# Tuning a minibinder against GTP pyrophosphokinase

The target is GTP pyrophosphokinase from Clostridiaceae.

Target sequence: MSLPLFERALALTSVKHAGQKDKGDDHYVMHVIRVMMGVETHEEKIVALLHDLLEDTDMTGEELIELGFKEKTVRQVELLSRKEGEVYMDYIERLAEDHTAIRVKLSDLRDNLRRTRIKEKLSDDDLERLKKYHRAEEYLLEVLHGENRKNEKNMEE

Starting binder: MDLDDLLSELIELIQSNPENAELDVSFLAKVLEAFMDPDFDEEGWEEVEEAYERIMEEPTVSEEAKEELEELFEDFRELFEEMREEARRR

Here is the predicted structure of the unmutated complex.
């Protein structure tokens, strides 16, 4: 029986992240669910559910295609997956070419920022992560704001 | 309990019962869909109720899991009604 893509993504991410805990000792799949709930469209929610699979598990983009996910969806998940040796801000700039990837990453960053800030004691590593996340968030918001400004200007001309 | 806490408990319950077809990710999806509806329409909650009833009638679900689910369901119901009331005030 074929499941709708949303349910299939939820099932897959639940299985692949099973037993994985975040730094607060919560189920890692809860992070993924919160990221999904922080985006709006059906397509964005599916990308959000899948967004850490290629980076954090043994899943491949080819396997996602075989499971019935659209090529566009899989490309967006690949954009959200940091490459080996890739400088973090180069990764952020790379994913910024796709508006769905931007919105999913912003939701991801917001959840990571919230979870880091609520710890009772922040290490030096925690502070560096907050700076990194904040810098990425600022960049991605500026790209979205800049794209809106460019579109408005082009329409006026 | 807030929505994150209830969802975490449901996930734990589902993962503790991996061979049960009725108490699985499909139930989680229905719960998520009900709470993702900005209007909190009763139709979405009715689907959660129907799935809950099927789980409670399923003989392969342990009595312990049914007791835990019953408590979760009541907490989800209370939260859903609270959020529905809040949405109607807007």
């Amino acid at each position: 029986m074929s499941l709708p893509l949303f349910e299939r993504a939820l099932a897959l991410t639940s299985v692949k992240h099973a037993g994985q805990k975040d730094k607060g000792d919560d189920h890692y799949v809860m992070h993924v669910i919160r990221v999904m709930m922080g985006v709006e469209t059906h397509e964005e929610k599916i990308v959000a559910l899948l967004h850490d699979l290629l980076e954090d598990t043994d899943m491949t983009g080819e396997e996602l295609i075989e499971l019935g996910f659209k090529e566009k969806t899989v490309r967006q998940v690949e954009l959200l997956s940091r490459k080996e040796g890739e400088v973090y801000m180069d990764y952020i700039e790379r994913l910024a070419e796709d508006h769905t990837a931007i919105r999913v990453k912003l939701s991801d960053l917001r959840d990571n920022l919230r979870r880091t800030r609520i710890k009772e004691k922040l290490s030096d590593d925690d502070l560096e992560r907050l700076k990194k996340y904040h810098r990425a968030e600022e960049y991605l918001l500026e790209v979205l704001h800049g794209e809106n400004r460019k579109n408005e200007k082009n329409m006026e001309e | 309990m807030d929505l994150d806490d209830l969802l975490s408990e449901l996930i734990e319950l589902i993962q503790s019962n991996p061979e049960n077809a009725e108490l699985d990710v499909s139930f989680l999806a229905k719960v998520l869909e009900a709470f993702m509806d900005p209007d909190f329409d009763e139709e979405g909650w009715e689907e959660v109720e129907e799935a809950y009833e099927r789980i409670m009638e399923e003989p392969t679900v342990s009595e312990e899991a049914k007791e835990e689910l019953e408590e979760l369901f009541e907490d989800f119901r209370e939260l859903f009604e609270e959020m529905r009331e809040e949405a109607r005030r807007r």

Every structure described here, and every gain, loss or tie, is computed rather than measured.

## Trial 1

Problem: In the starting design, our first running best, binder Asp4 forms a salt bridge with target Arg34, and binder Leu7 rests on target Met30. What do D4E and L7W do?

Solution: Computed binding goes down sharply, and no reliable pose emerges. Glutamate keeps the charge, but its extra length or tryptophan's bulk may spoil the fit.

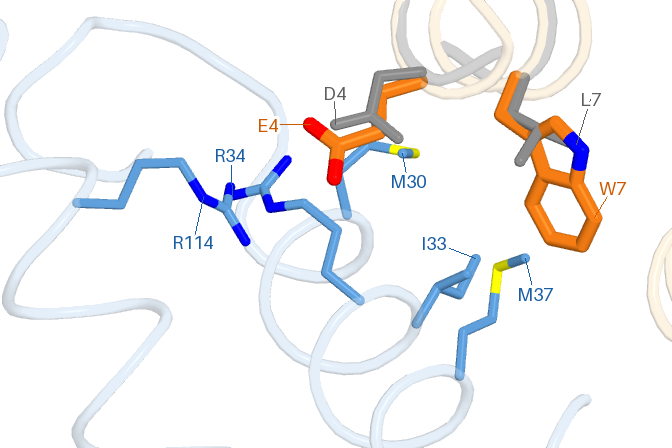
D4E and L7W overlaid on the earlier pose, with old side chains gray, new ones orange, and target residues, including Met30 and Arg34, blue. Dashes in these pictures mark polar contacts in a single prediction; the description keeps to bonds found in a majority of the models.

## Trial 2

Problem: Binder Ile11 lies against target His27, Val29 and Met30, while binder Gln15 grazes target Ala18 and His27. How do I11E and Q15M fare?

Solution: The pair is predicted to be very damaging, leaving the binder's placement uncertain. Pushing a charge into a largely nonpolar patch is a likely cause.

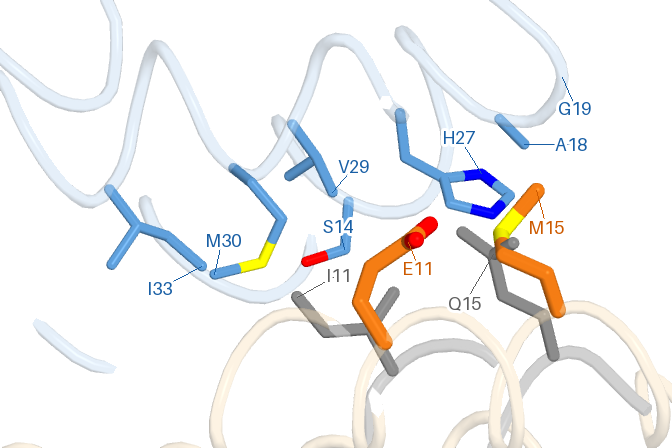
I11E and Q15M near target Ala18, His27, Val29 and Met30.

## Trial 3

Problem: On the binder's second helix, Val25 touches target Leu10 and Ala11, and Leu32 shares that leucine. What follows from V25R and L32I?

Solution: Computed binding goes down. Arg25 meets target Ala11 and Ser14, and Ile32 reaches target Phe6, Leu10, Ile33 and Met37. However, binder Asp4 loses its salt bridge, which may outweigh the broader packing.

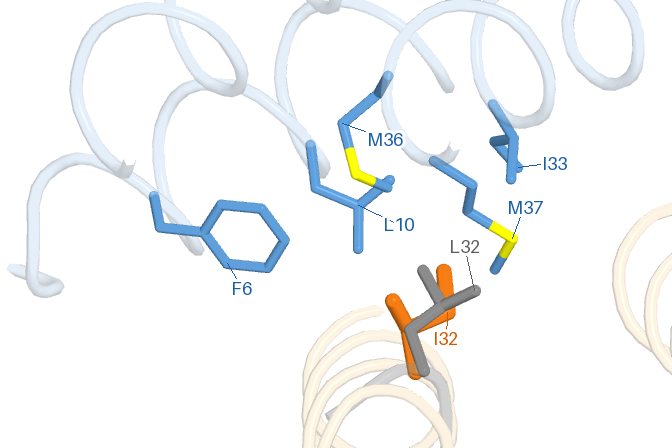
L32I among target Phe6, Leu10, Ile33 and Met37.

## Trial 4

Problem: Binder Ser8 sits against target Met30, and binder Met36 nestles among target Phe6, Met36, Met37 and Lys45. What happens with S8N and M36F?

Solution: Computed binding drops steeply, with no dependable docking. Both side chains grow, and a rigid ring may not fit where flexible methionine does.

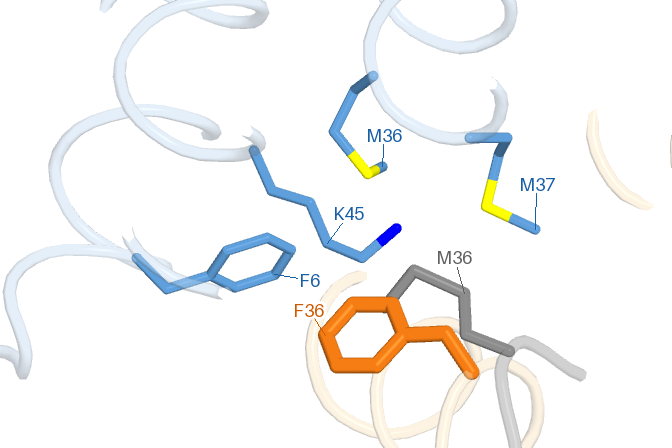
Binder swap M36F beside target Phe6, Met36, Met37 and Lys45.

## Trial 5

Problem: Binder Ile11 covers target His27, Val29 and Met30, and binder Leu32 meets target Leu10. What is the effect of I11S and L32N?

Solution: These swaps are predicted to be severely damaging. No convincing complex forms, probably because both contacting helices trade a hydrophobic anchor for a polar group.

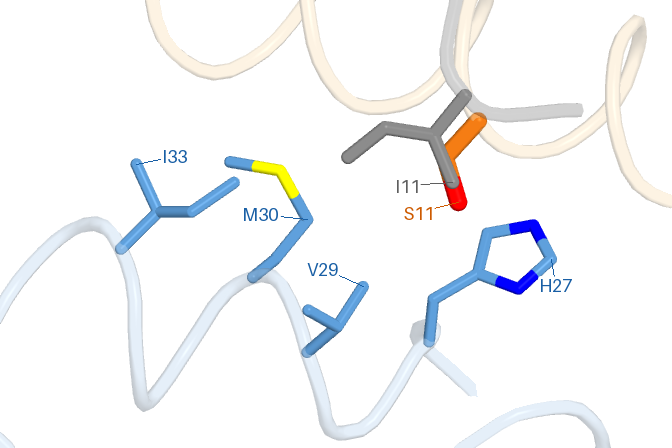
I11S overlaid on the earlier pose, near target His27, Val29 and Met30.

## Trial 6

Problem: Binder Glu33 only brushes target Phe6, and binder Glu74 has no lasting target contact. Where do E33F and E74R lead?

Solution: The pair is predicted to be tolerated, with little change, and is not kept. Phe33 lies against target Met1, Leu3 and Phe6, so added contacts need not bring a gain.

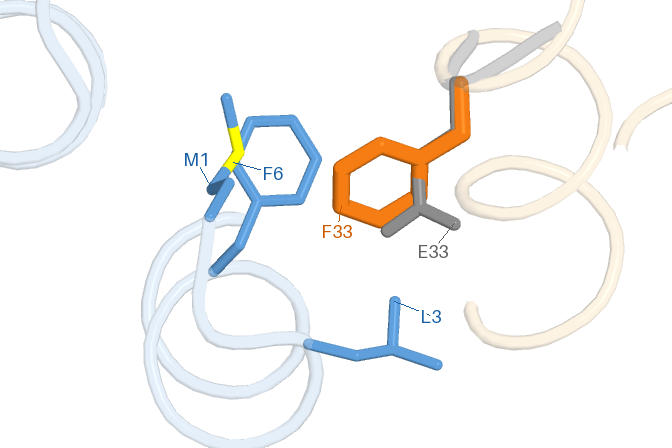
E33F with target Met1, Leu3 and Phe6.

## Trial 7

Problem: Binder Leu28 leans on target Leu10, and binder Ala29 on target Glu7. How does the design respond to L28I and A29I?

Solution: Computed binding goes far down, and the pose becomes uncertain. Isoleucine branches close to the backbone, so two in a row may crowd this face of the helix.

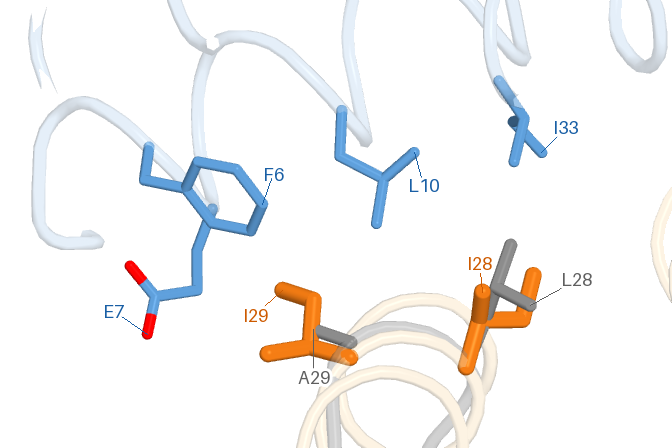
L28I and A29I near target Phe6, Glu7 and Leu10.

## Trial 8

Problem: Binder Gln15 skims target Ala18 and His27, while binder Val25 contacts target Leu10 and Ala11. What do Q15A and V25T bring?

Solution: They are predicted to be highly damaging. Ala15 has no stable contact, while Thr25 keeps valine's partners. A hydroxyl on that nonpolar surface may be costly, though the contacts hardly explain so large a loss.

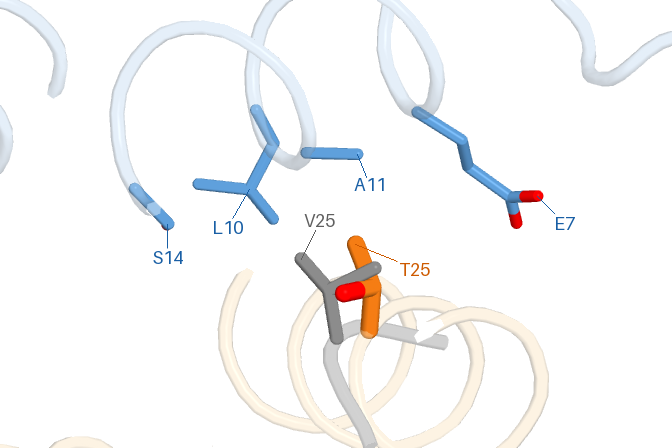
V25T beside target Leu10 and Ala11.

## Trial 9

Problem: Binder Leu3 lightly touches target Met37, and binder Glu12 hydrogen-bonds to target His27. What comes of L3M and E12N?

Solution: Computed binding falls heavily, with no trustworthy pose. The shorter, neutral asparagine may fail to hold the histidine, although L3M could contribute.

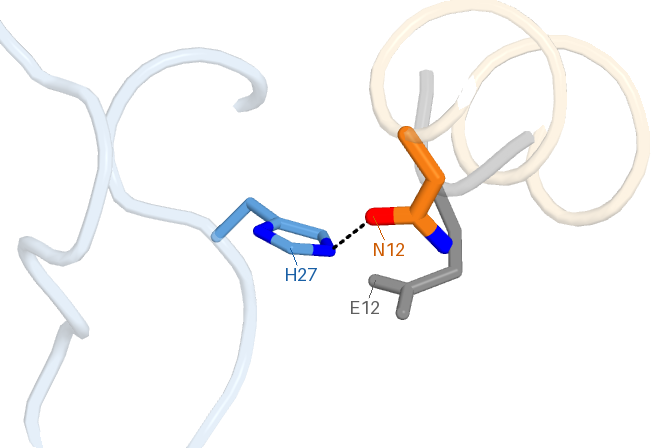
E12N with target His27.

## Trial 10

Problem: Binder Asp4 pairs with target Arg34, and binder Leu28 with target Leu10. How do D4V and L28S change things?

Solution: The swaps are predicted to be very damaging, and the binder finds no clear placement. Removing a salt bridge and a hydrophobic contact together probably explains it.

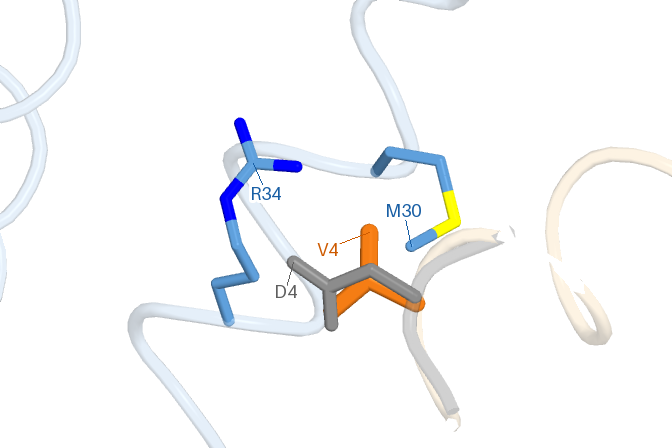
D4V overlaid on the earlier pose, near target Met30 and Arg34.

## Trial 11

Problem: The running best is still the starting design, whose Ala21 has no stable target contact and whose Glu33 grazes target Phe6. What do A21L and E33Y do?

Solution: Computed binding goes up, making this the running best. Leu21 reaches target Ala11 and Val15, and Tyr33 rests on target Phe6. Binder Gln15 gains target Ala18 and a hydrogen bond to the backbone of target Ser14. Binder Ile11 trades target Met30 for Ile33, and binder Met36 leaves target Phe6. Wider nonpolar coverage plausibly helps, though neither swap is tested alone.

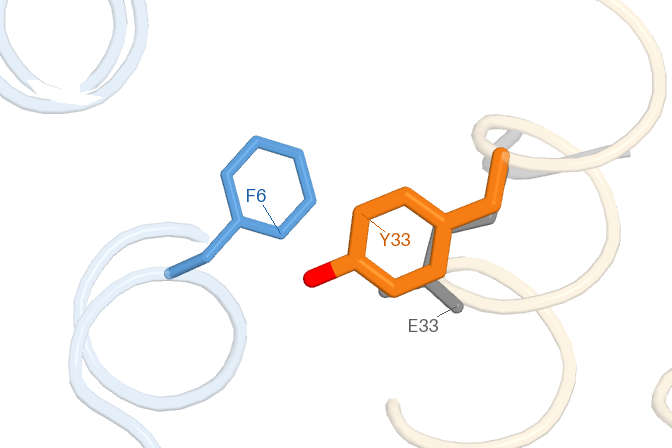
E33Y with target Phe6.

## Trial 12

Problem: Binder Ile11 now touches target His27, Val29 and Ile33, and binder Ala29 touches target Phe6 and Glu7. What follows from I11P and A29L?

Solution: Computed binding goes down steeply, without a credible pose. Proline probably disrupts the first helix, and leucine may overfill alanine's space.

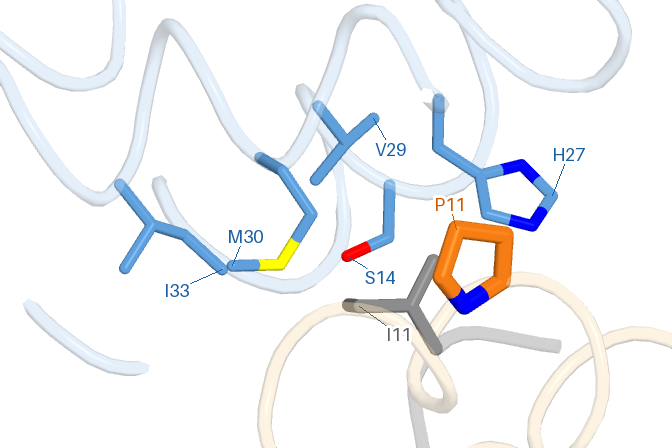
I11P overlaid on the earlier pose, near target His27, Val29 and Ile33.

## Trial 13

Problem: Binder Leu7 lies on target Met30, while binder Lys30 just reaches target Glu7. How do L7E and K30R fare?

Solution: The pair is predicted to be strongly damaging, and the docking is unresolved. K30R conserves charge, so placing a carboxylate against the greasy methionine seems the likelier cause.

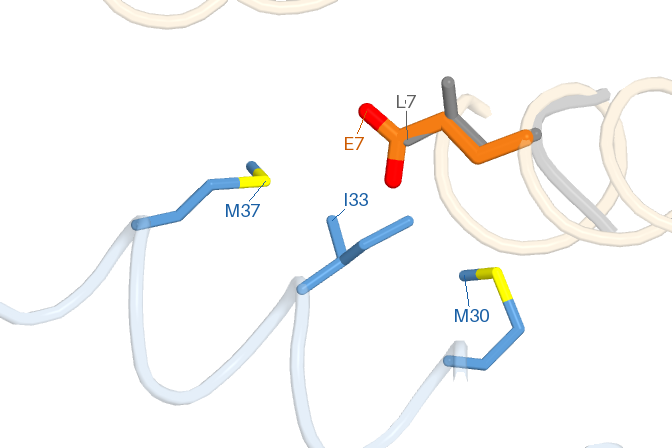
L7E overlaid on the earlier pose, near target Met30, Ile33 and Met37.

## Trial 14

Problem: Binder Glu22 brushes target Leu3, and binder Leu28 presses on target Leu10. What happens with E22I and L28I?

Solution: Computed binding goes down. Ile22 finds no lasting partner, while Ile28 retains target Leu10. Binder Ile11, Gln15 and Ala29 lose their links to target Ile33, Ser14 and Phe6 respectively, suggesting a shift in how the helices sit.

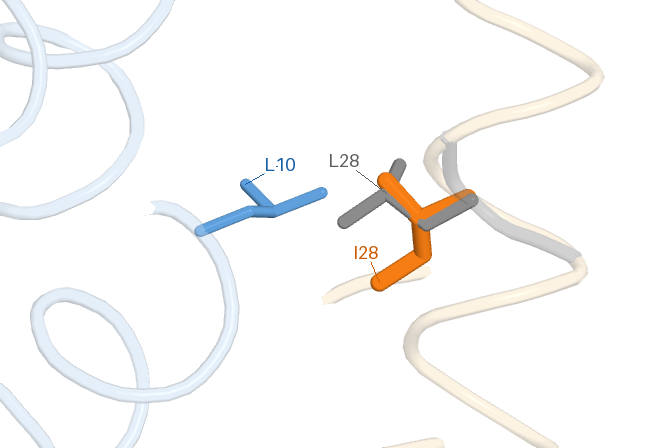
L28I with target Leu10.

## Trial 15

Problem: Binder Ile11 contacts target His27, Val29 and Ile33, and binder Ser26 hydrogen-bonds to target Glu7. What is the effect of I11V and S26T?

Solution: The pair is predicted to be advantageous and joins the running best. Val11 keeps target His27 and Val29 but not Ile33. Thr26 gives up the hydrogen bond and skims target Leu3, against which binder Glu22 now settles. The helices may seat better, but the contacts do not clearly explain the gain.

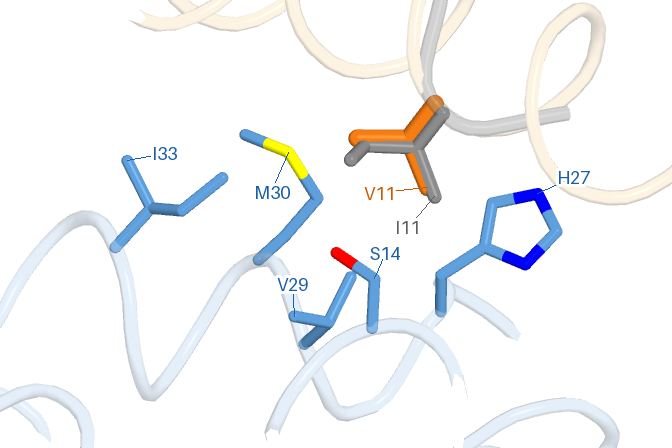
I11V near target His27, Val29 and Ile33.

## Trial 16

Problem: Binder Leu21 covers target Ala11 and Val15, and binder Glu22 rests on target Leu3. Where do L21A and E22D lead?

Solution: Computed binding goes down. Neither shortened side chain holds a target contact, suggesting that reach matters here. Binder Ser8 also loses a hydrogen bond to target Asp26, and binder Val25 and Ala29 part from target Glu7 and Phe6 respectively.

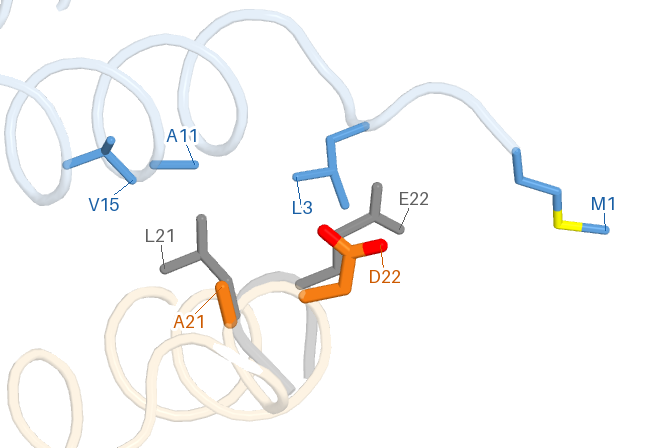
L21A and E22D near target Leu3, Ala11 and Val15.

## Trial 17

Problem: Binder Val11 meets target His27 and Val29, and binder Leu28 meets target Leu10. What do V11I and L28I bring?

Solution: They are predicted to be very damaging. Both residues keep their partners, and binder Tyr33 adds target Glu7, so the contacts leave the loss unexplained. Every variant containing L28I fares worse, which casts suspicion on that swap without isolating it.

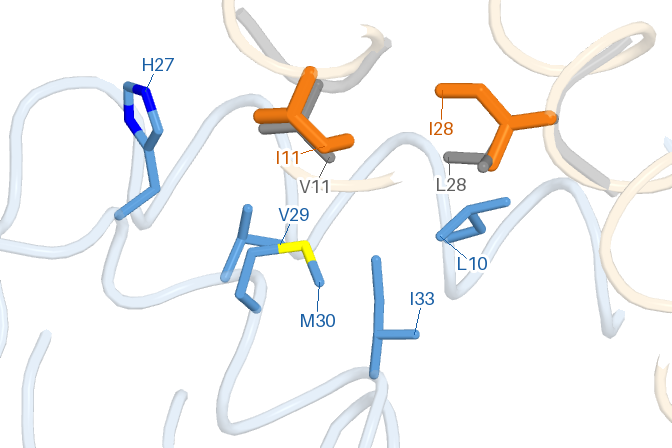
V11I and L28I near target Leu10, His27 and Val29.

## The final design and what the target wants

The overall best comes from trial 15 and carries I11V, A21L, S26T and E33Y. Its computed binding is far better than the starting design's, and its interface is confidently predicted.

Final binder: MDLDDLLSELVELIQSNPENLELDVTFLAKVLYAFMDPDFDEEGWEEVEEAYERIMEEPTVSEEAKEELEELFEDFRELFEEMREEARRR

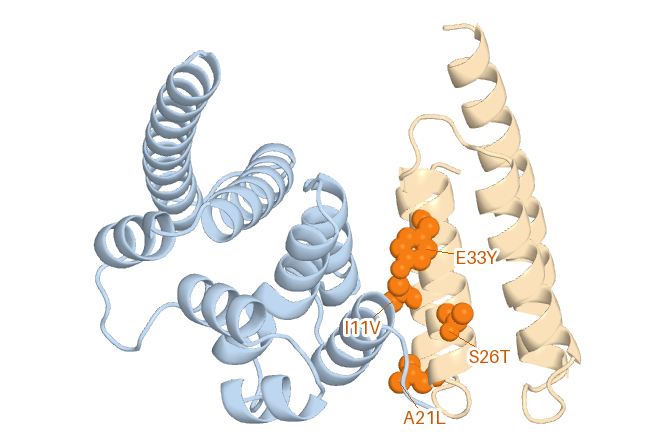
The final complex, with the target pale blue, the binder pale orange and side chains changed from the start as orange spheres.

The predictions favor two helices covering a mostly nonpolar surface, supported by polar contacts. On the binder's first helix, they favor hydrophobic Leu7 and small Ser8 against target Met30, and compact Val11 against target His27 and Val29. Acidic Asp4 pairs with target Arg34, while the long polar Glu12 and Gln15 hydrogen-bond to target His27, with Gln15 also reaching the backbone of target Ser14.

On the binder's second helix, they favor nonpolar Val25, Leu28 and Leu32 around target Leu10, small Ala29 and aromatic Tyr33 at target Phe6, and flexible Met36 against target Met36 and Met37. Binder Leu21 supplies the reach to target Ala11 and Val15, as binder Glu22 does to target Leu3.

Because the swaps come in pairs, individual preferences remain inferences. With that caution, the predictions argue against charged or polar replacements at binder positions 7, 11, 25, 28 and 32, extra bulk at 7, 8, 29 and 36, isoleucine at 28, and proline within the first helix.